Student: The target is a response regulator transcription factor from the Terrabacteria group.

Target sequence: MGADEYLTKPCRKDRLLARVSNILKRYEGRTNLIEGPDFLLDQQTYTLYIHNTSVVLPKNQGKLLVALLSGGDALVTTEQLCIALWGTTEYIDENALQVNLTRLKKTMSGLEMKQRIVAVRGMGYRLETGVAP

Starting nanobody sequence: QVQLVESGGGLVQPGGSLRLSCVASGFSIRGNWMNWFRQAPGKEREFVAGVLIALDLSYYADSVKGRFTVSRDDAKNTVYLQMNSLKPEDTGVYYCKRGGGMYAGPLWGQGTQVTVSS

In silico complex, binder last:
Amino acid sequence: MGADEYLTKPCRKDRLLARVSNILKRYEGRTNLIEGPDFLLDQQTYTLYIHNTSVVLPKNQGKLLVALLSGGDALVTTEQLCIALWGTTEYIDENALQVNLTRLKKTMSGLEMKQRIVAVRGMGYRLETGVAP
Amino acid sequence: QVQLVESGGGLVQPGGSLRLSCVASGFSIRGNWMNWFRQAPGKEREFVAGVLIALDLSYYADSVKGRFTVSRDDAKNTVYLQMNSLKPEDTGVYYCKRGGGMYAGPLWGQGTQVTVSS
């Protein structure tokens, strides 16, 4: 799944609006949808609705984003992120976590999301809503 | 007002069972990491079990795996800790916490006492 494919093949505006309307109806039931500052995320499919378009996140990026969003503005520990990715802390591989975080950071930047991932040295990560330059 | 209220603690004999409840007010448990911690007299608080409902994940400290189970009731905005095969070393005050580890996130409940003694 390449970045050019998402940039050159967005959902048609009217189809996206219809899909968003259906997701919002389910959102009133509070089942599958997480709301961010400038996006909606379907936690079952890892479909991200942002800027009148949609993209399906790779599975590990979806898991990480849900885990970080579930922390609100609070810290999500390295252990919690490993649990989100691999279901266990038995063999924490910080390099593997960093690779997955780097990929998510690139995706978030490429989609121009308002939030960014900020490391809290020695503890974990949090989302920060910044003013875009 | 945002708060967490634990209940269900008590005195129980070794081998017994208890079910703790944590009722959340002012926010939805579904969108949050929800954790149980405990503190024995004279010791630091330690992690017991947790859940991230959005990913259908439950996780446990090694000392309680197989004996404790976390669950929830979304309609009551409540998280539960089912504690089976209780041991004297499970004695302590049990706290519900929203958010990350011991030092992250501000919201703790007041705690509920669990005493396992013959």

Tutor: All the structures and rankings here are computed predictions, not measurements of binding.

Student: The first candidate is L57R, in the binder's CDR2, where the leucine rests against the target's helical residues I83 and A84. How does it fare?

Tutor: It ranks lower than the start, and the binder has no reliable placement on the target. A long, charged arginine probably suits those nonpolar side chains poorly. L57 stays.

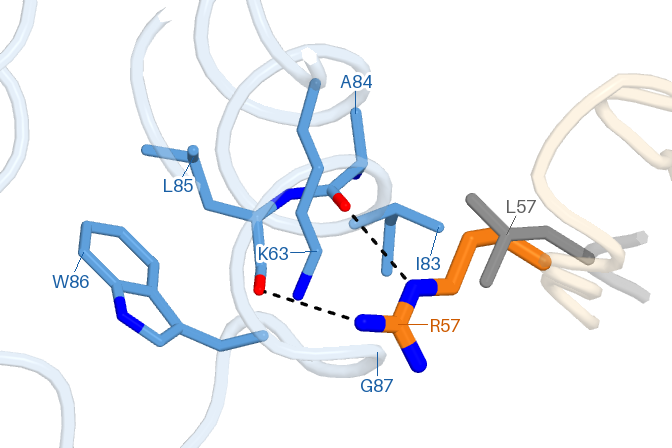
L57R is shown near target K63, I83, A84 and W86, with the old side chain gray, the new one orange and target residues blue. Dashes in these pictures mark polar contacts in a single prediction; some don't hold up in repeat predictions, and the text doesn't count them.

Student: What about N32Y+G105W? In CDR1, N32 only brushes target S70, while G105 in CDR3 makes no consistent contact.

Tutor: The pair is a predicted loss and is dropped. The modelled complex is too uncertain to locate either ring. Added bulk may disturb the loops, but the two effects cannot be separated.

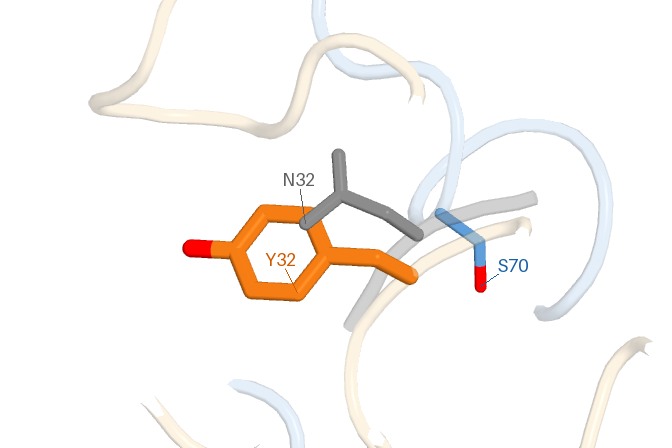
N32Y is shown beside target S70.

Student: L57M puts another nonpolar side chain where leucine meets target I83 and A84. What happens?

Tutor: It ranks far lower, with no dependable binding arrangement, so leucine remains. Being nonpolar is apparently not enough here. A branched side chain may fit this helix surface better than a long, flexible one.

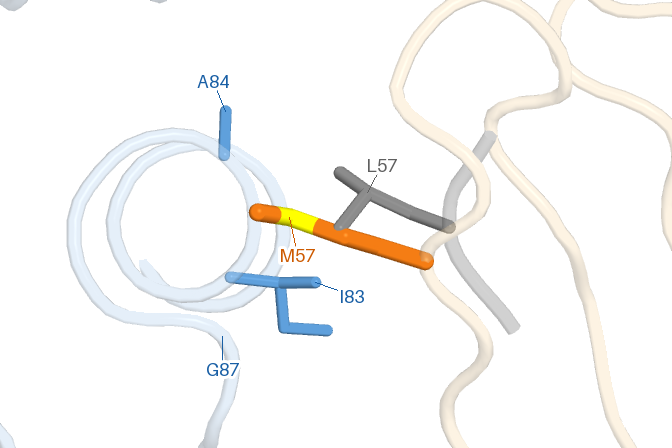
L57M appears with target I83, A84 and G87.

Student: S28L changes a CDR1 serine that has no regular partner on the target. Does it matter?

Tutor: This candidate is expected to be a weaker binder, and S28 is kept. Its placement is uncertain, and the serine's contacts offer no explanation for the loss.

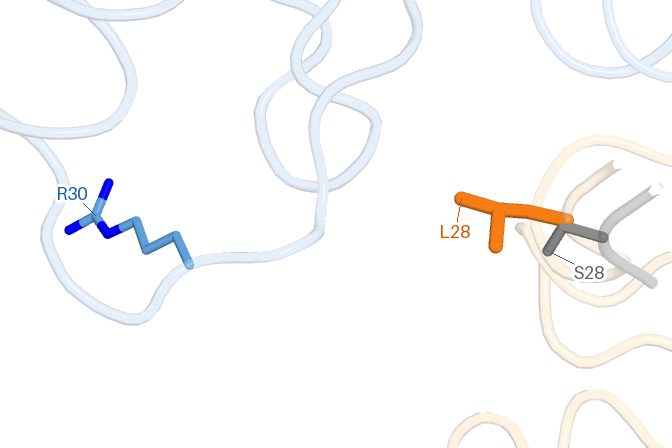
S28L is shown near the target's R30.

Student: Next is A54N+G99Y. A54 in CDR2 grazes target Q43 and V66, and G99 in CDR3 has no lasting contact. How does that compare?

Tutor: It gives a large predicted loss, so neither change is kept. No trustworthy complex emerges. Both replace very small residues, which makes crowding plausible at either position.

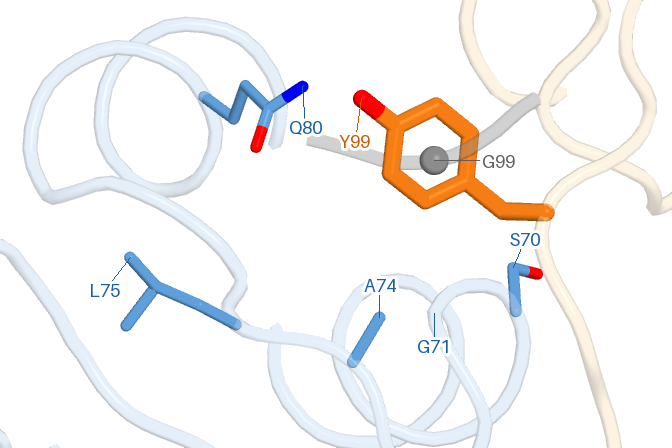
G99Y is drawn among target S70, G71, A74, L75 and Q80.

Student: And A104E+G105P? Neither of the original CDR3 residues consistently reaches the target.

Tutor: That ranks lower, leaving the start as the best design so far. The new contacts cannot be read reliably. Proline restricts the backbone where glycine allows freedom, which may distort the loop, though the glutamate could also contribute.

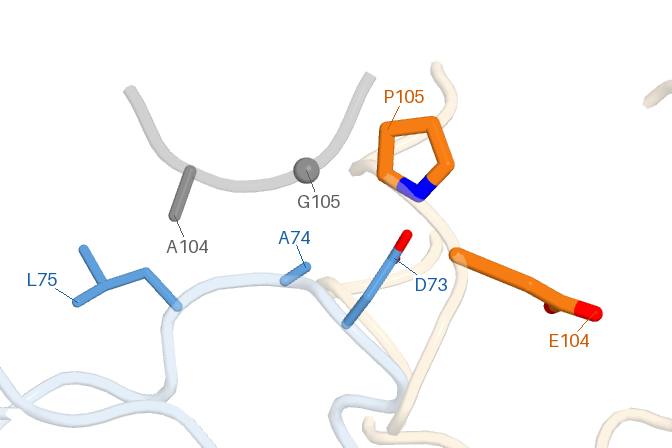
A104E+G105P is laid onto the earlier design's pose, beside target D73, A74 and L75.

Student: What does G31N+A104D do? G31 in CDR1 just reaches target S70, and the binder's A104 has no steady partner.

Tutor: It ranks higher and becomes the best design so far. N31 lightly touches target L33, I34, Q43, L69 and S70. D104 lies against target L75 and hydrogen-bonds to its backbone, while the binder's L52 gains packing against target S70. The longer polar side chains seem to extend the interface, but either change could account for the gain.

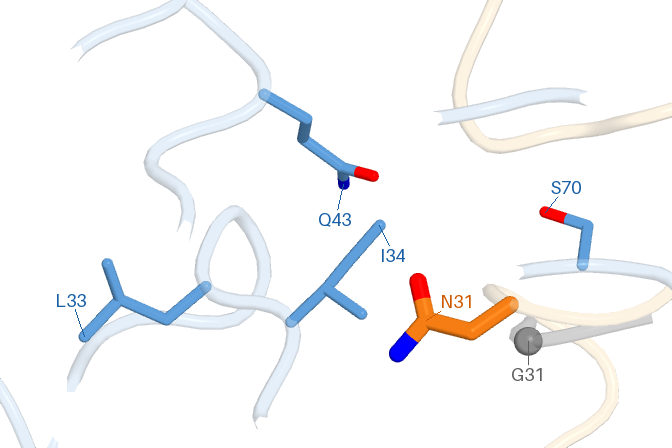
G31N is shown with target L33, I34, Q43 and S70.

Student: From that design comes N31G+A54G. N31 has those light contacts around target I34 and S70, and A54 skims target Q43 and V66. What is the result?

Tutor: A much weaker binder is predicted, with no clear placement, so N31 and A54 remain. Glycine removes the side chains and loosens the backbone, and either effect might unsettle these loops.

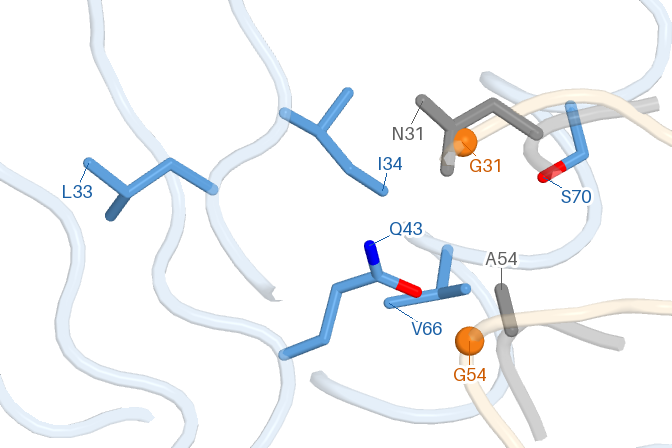
N31G+A54G appears with target L33, I34, Q43, V66 and S70.

Student: L55A shortens the CDR2 leucine that sits against K63, V66 and A84 on the target's helices. How does it rank?

Tutor: Far lower, and L55 is retained. The binder no longer settles convincingly on the target. Because this change comes alone, it points directly to the leucine's importance. Alanine is probably too short to span V66, A84 and the hydrocarbon part of K63.

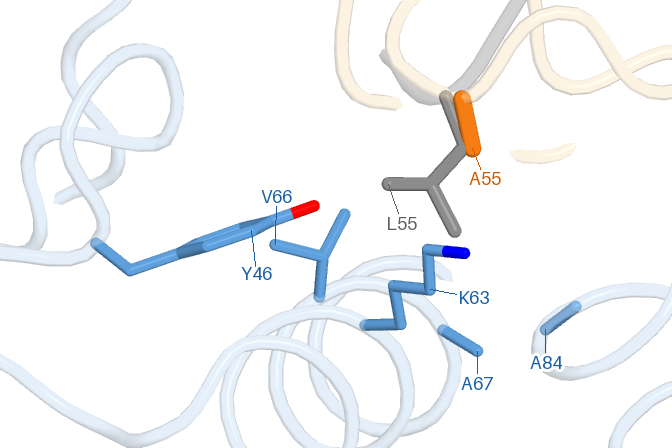
L55A is drawn among target Y46, K63, V66, A67 and A84.

Student: How about N31G+D104G? N31 brushes the target around I34, Q43 and S70, while D104 packs against target L75 and bonds to its backbone.

Tutor: That is a predicted loss, so the best design so far stands. The binder shifts, and its L52 gains packing against target A67. G31 only grazes target L69 and S70, and G104 holds no stable contact. Reduced contact may explain the result, but this pair does not reveal which side chain matters.

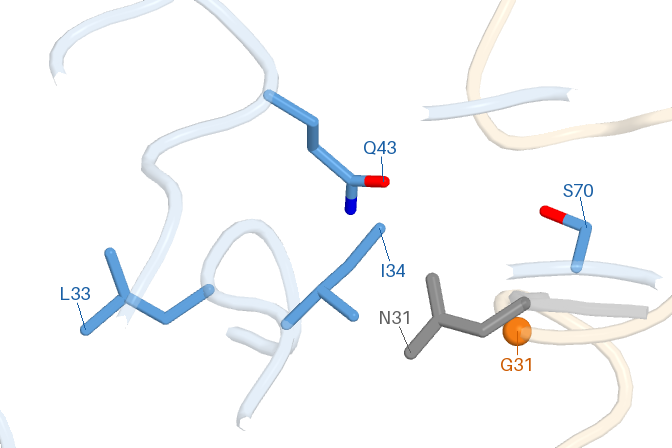
N31G is shown beside target L33, I34, Q43 and S70.

Student: L57V+D104G replaces the leucine on target I83 and A84, along with the aspartate on target L75. Where does it land?

Tutor: It ranks higher, and both changes are carried forward. V57 packs against I83 alone, and G104 gives up the L75 contact. Elsewhere, the binder's N31 now packs against target I34 and hydrogen-bonds to target Q43, and its L52 gains packing on target A67.

The shorter, still branched valine may let the binder seat better, although no candidate isolates it. Since D104G appears in both a loss and a gain, the aspartate's hydrogen bond seems dispensable, at least with N31 and V57 present.

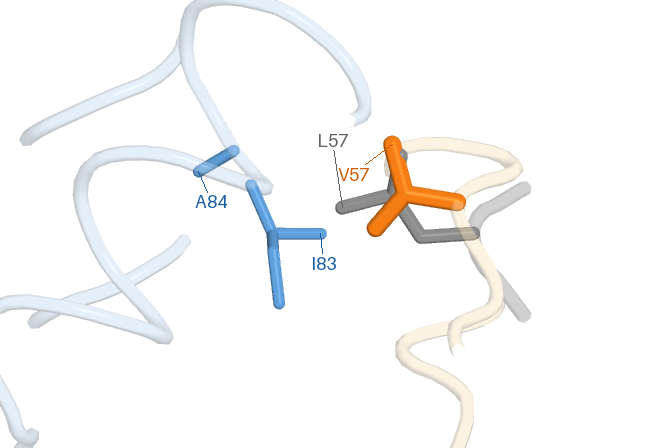
L57V appears next to target I83 and A84.

Student: G101K alters a CDR3 glycine that lightly meets the target's loop at G71, G72 and D73. What follows?

Tutor: A large predicted loss, so G101 stays. K101 merely brushes target G72 and forms no salt bridge with D73. The binder's G100 gains backbone hydrogen bonds with target G71 and G72, but its N31 loses the packing on target I34. Accommodating lysine may compromise the fit elsewhere, so new hydrogen bonds need not mean a better interface.

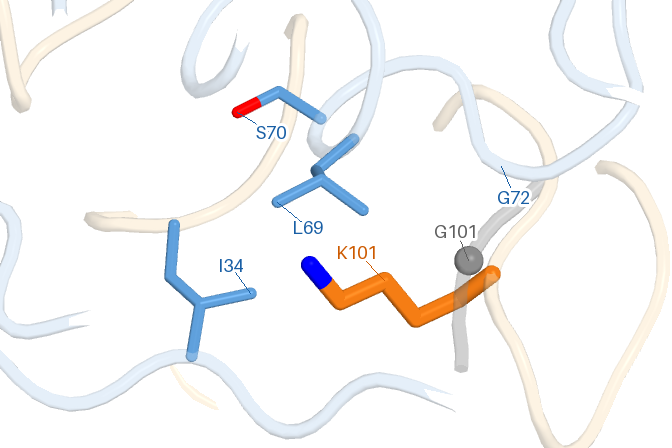
G101K is shown with the old binder laid onto the new pose, near target I34, L69, S70 and G72.

Student: L55V+V57L swaps two CDR2 side chains. L55 lies on target K63, V66 and A84, and V57 on target I83. How does the swap do?

Tutor: It ranks far lower and is set aside, with no credible complex to inspect. Leucine at 57 is tolerated in earlier designs, whereas shortening L55 alone is costly. I therefore suspect that valine lacks the reach needed at 55, though both changes may contribute.

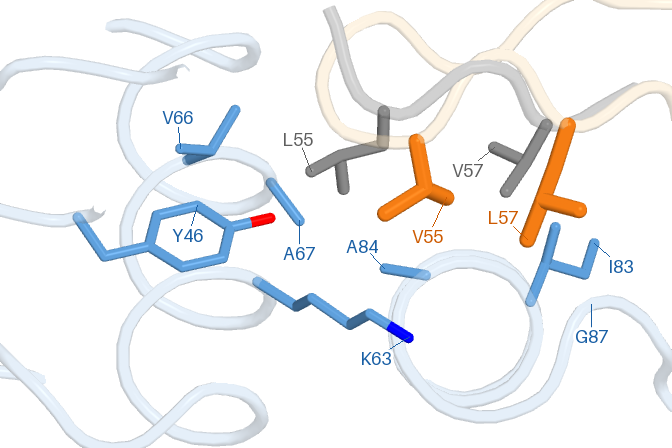
L55V+V57L is laid onto the earlier design's pose, near target K63, V66, I83 and A84.

Student: What of N32Q+L55G? N32 has a glancing contact with target S70, and L55 covers target K63, V66 and A84.

Tutor: This is expected to be a much weaker binder, and neither change is adopted. Its position on the target is unresolved. Losing the leucine side chain is a likely cause, given L55A, but the glutamine's effect remains unknown.

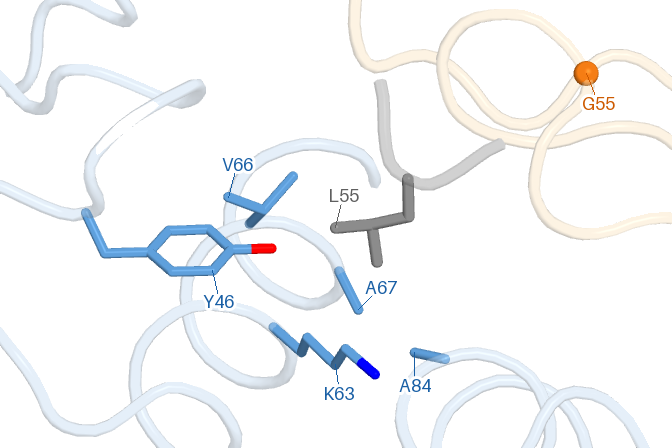
L55G is laid onto the earlier design's pose, among target Y46, K63, V66, A67 and A84.

Student: G99D puts an acidic side chain in CDR3, where the glycine has no consistent target contact. What is predicted?

Tutor: A gain, making this the best design so far. D99 forms a hydrogen bond to Q80 on a target helix. A carboxylate can accept a hydrogen bond from glutamine's amide, so the likely benefit is a polar link that glycine has no side chain to supply.

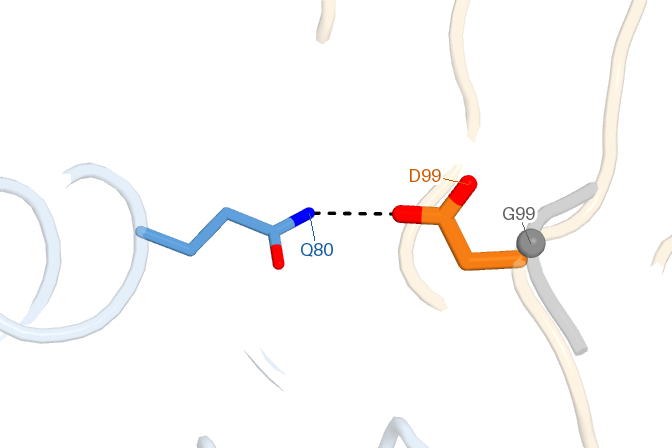
G99D is shown with target Q80.

Student: Then comes R30S+L55D. The binder's R30, in CDR1, lies against target T31 and hydrogen-bonds to its backbone and side chain. L55 still rests on target K63, V66 and A84. How does this pair compare?

Tutor: It ranks far lower, so R30 and L55 both stay. No reliable arrangement is predicted. Serine may be too short to reach T31, and aspartate probably suits the largely nonpolar patch poorly, despite the nearby lysine. The loss cannot be assigned to either alone.

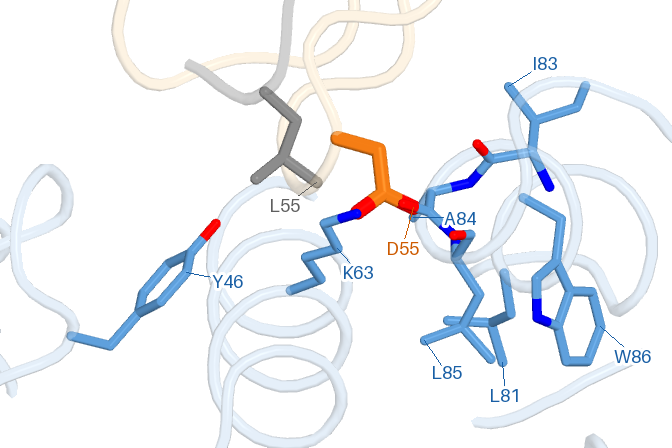
L55D is laid onto the earlier design's pose, near target Y46, K63, I83 and A84.

Student: And S58M+Y59Q? Both are in CDR2, where S58 grazes target I83 and Y59 packs against it.

Tutor: The predicted loss is large, and the pair is discarded. The complex is too uncertain to assign new contacts. Glutamine may be a poor substitute for a broad aromatic ring against isoleucine, though methionine could also disturb the fit.

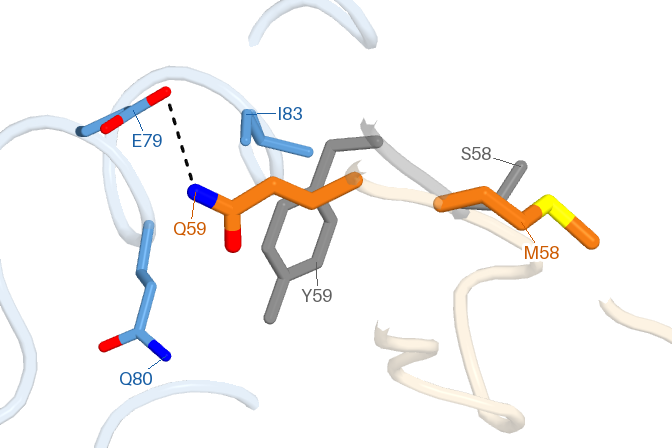
S58M+Y59Q appears with target E79, Q80 and I83.

Student: What about N35F+G101T? N35 in CDR1 has no persistent target contact, and G101 skims the target's loop from G71 to A74.

Tutor: It ranks about the same, so the best design so far is unchanged. F35 brushes target Q80, and T101 lightly meets target G72 and D73. The binder's W33 gains a backbone hydrogen bond with target S70, and its Y59 gains packing on target E79. However, W33 loses its packing on target V76, and D99 loses its bond to target Q80. These effects may roughly cancel.

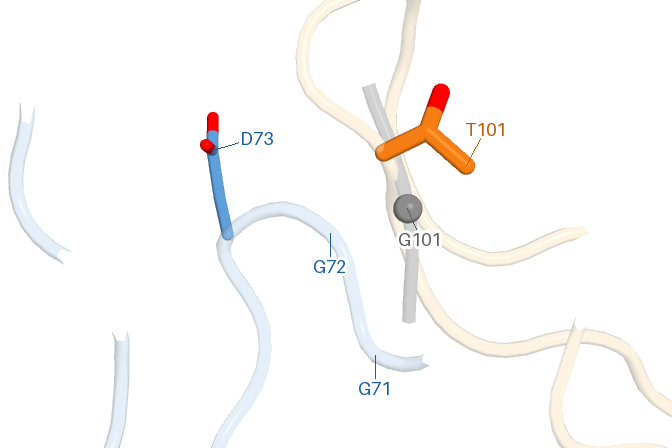
G101T is drawn beside target G71, G72 and D73.

Student: Which design is best overall?

Tutor: The one carrying G31N+L57V+G99D+A104G relative to the start. It ranks far higher than the starting nanobody, and its interface is predicted with confidence.

Final sequence: QVQLVESGGGLVQPGGSLRLSCVASGFSIRNNWMNWFRQAPGKEREFVAGVLIALDVSYYADSVKGRFTVSRDDAKNTVYLQMNSLKPEDTGVYYCKRDGGMYGGPLWGQGTQVTVSS

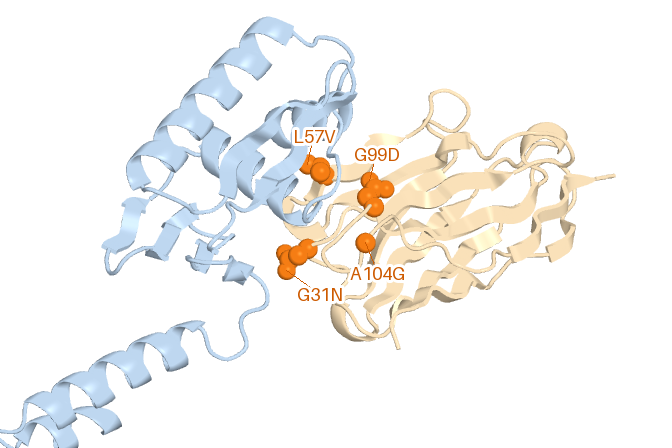
The whole final complex is shown with the target pale blue, the binder pale orange and the side chains that differ from the start as orange spheres.

Student: So what does this target want from a binder?

Tutor: The predictions favor closely fitted nonpolar side chains against its helices. The clearest case is the binder's L55 on target K63, V66 and A84, since every candidate replacing it ranks far lower. Position 57 appears to suit a branched side chain, with valine in the best design joining the aromatic Y59 on target I83. The binder's L52 and W33 both cover target A67 and S70, and W33 also reaches V76 and Q80 and bonds to the backbone of A67. Neither is varied, so their importance is inferred from contacts alone.

Around that core, the predictions favor polar side chains that reach a partner: the binder's R30 to target T31, N31 to target Q43, and D99 to target Q80. N31 also packs on target I34 and bonds through its own backbone to target S70. Position 104 can do without a side chain.

They disfavor shortening L55, putting arginine or methionine at 57, and placing lysine at 101, although threonine there is tolerated alongside N35F. Positions with little target contact also call for care, as several candidates that enlarge them rank lower.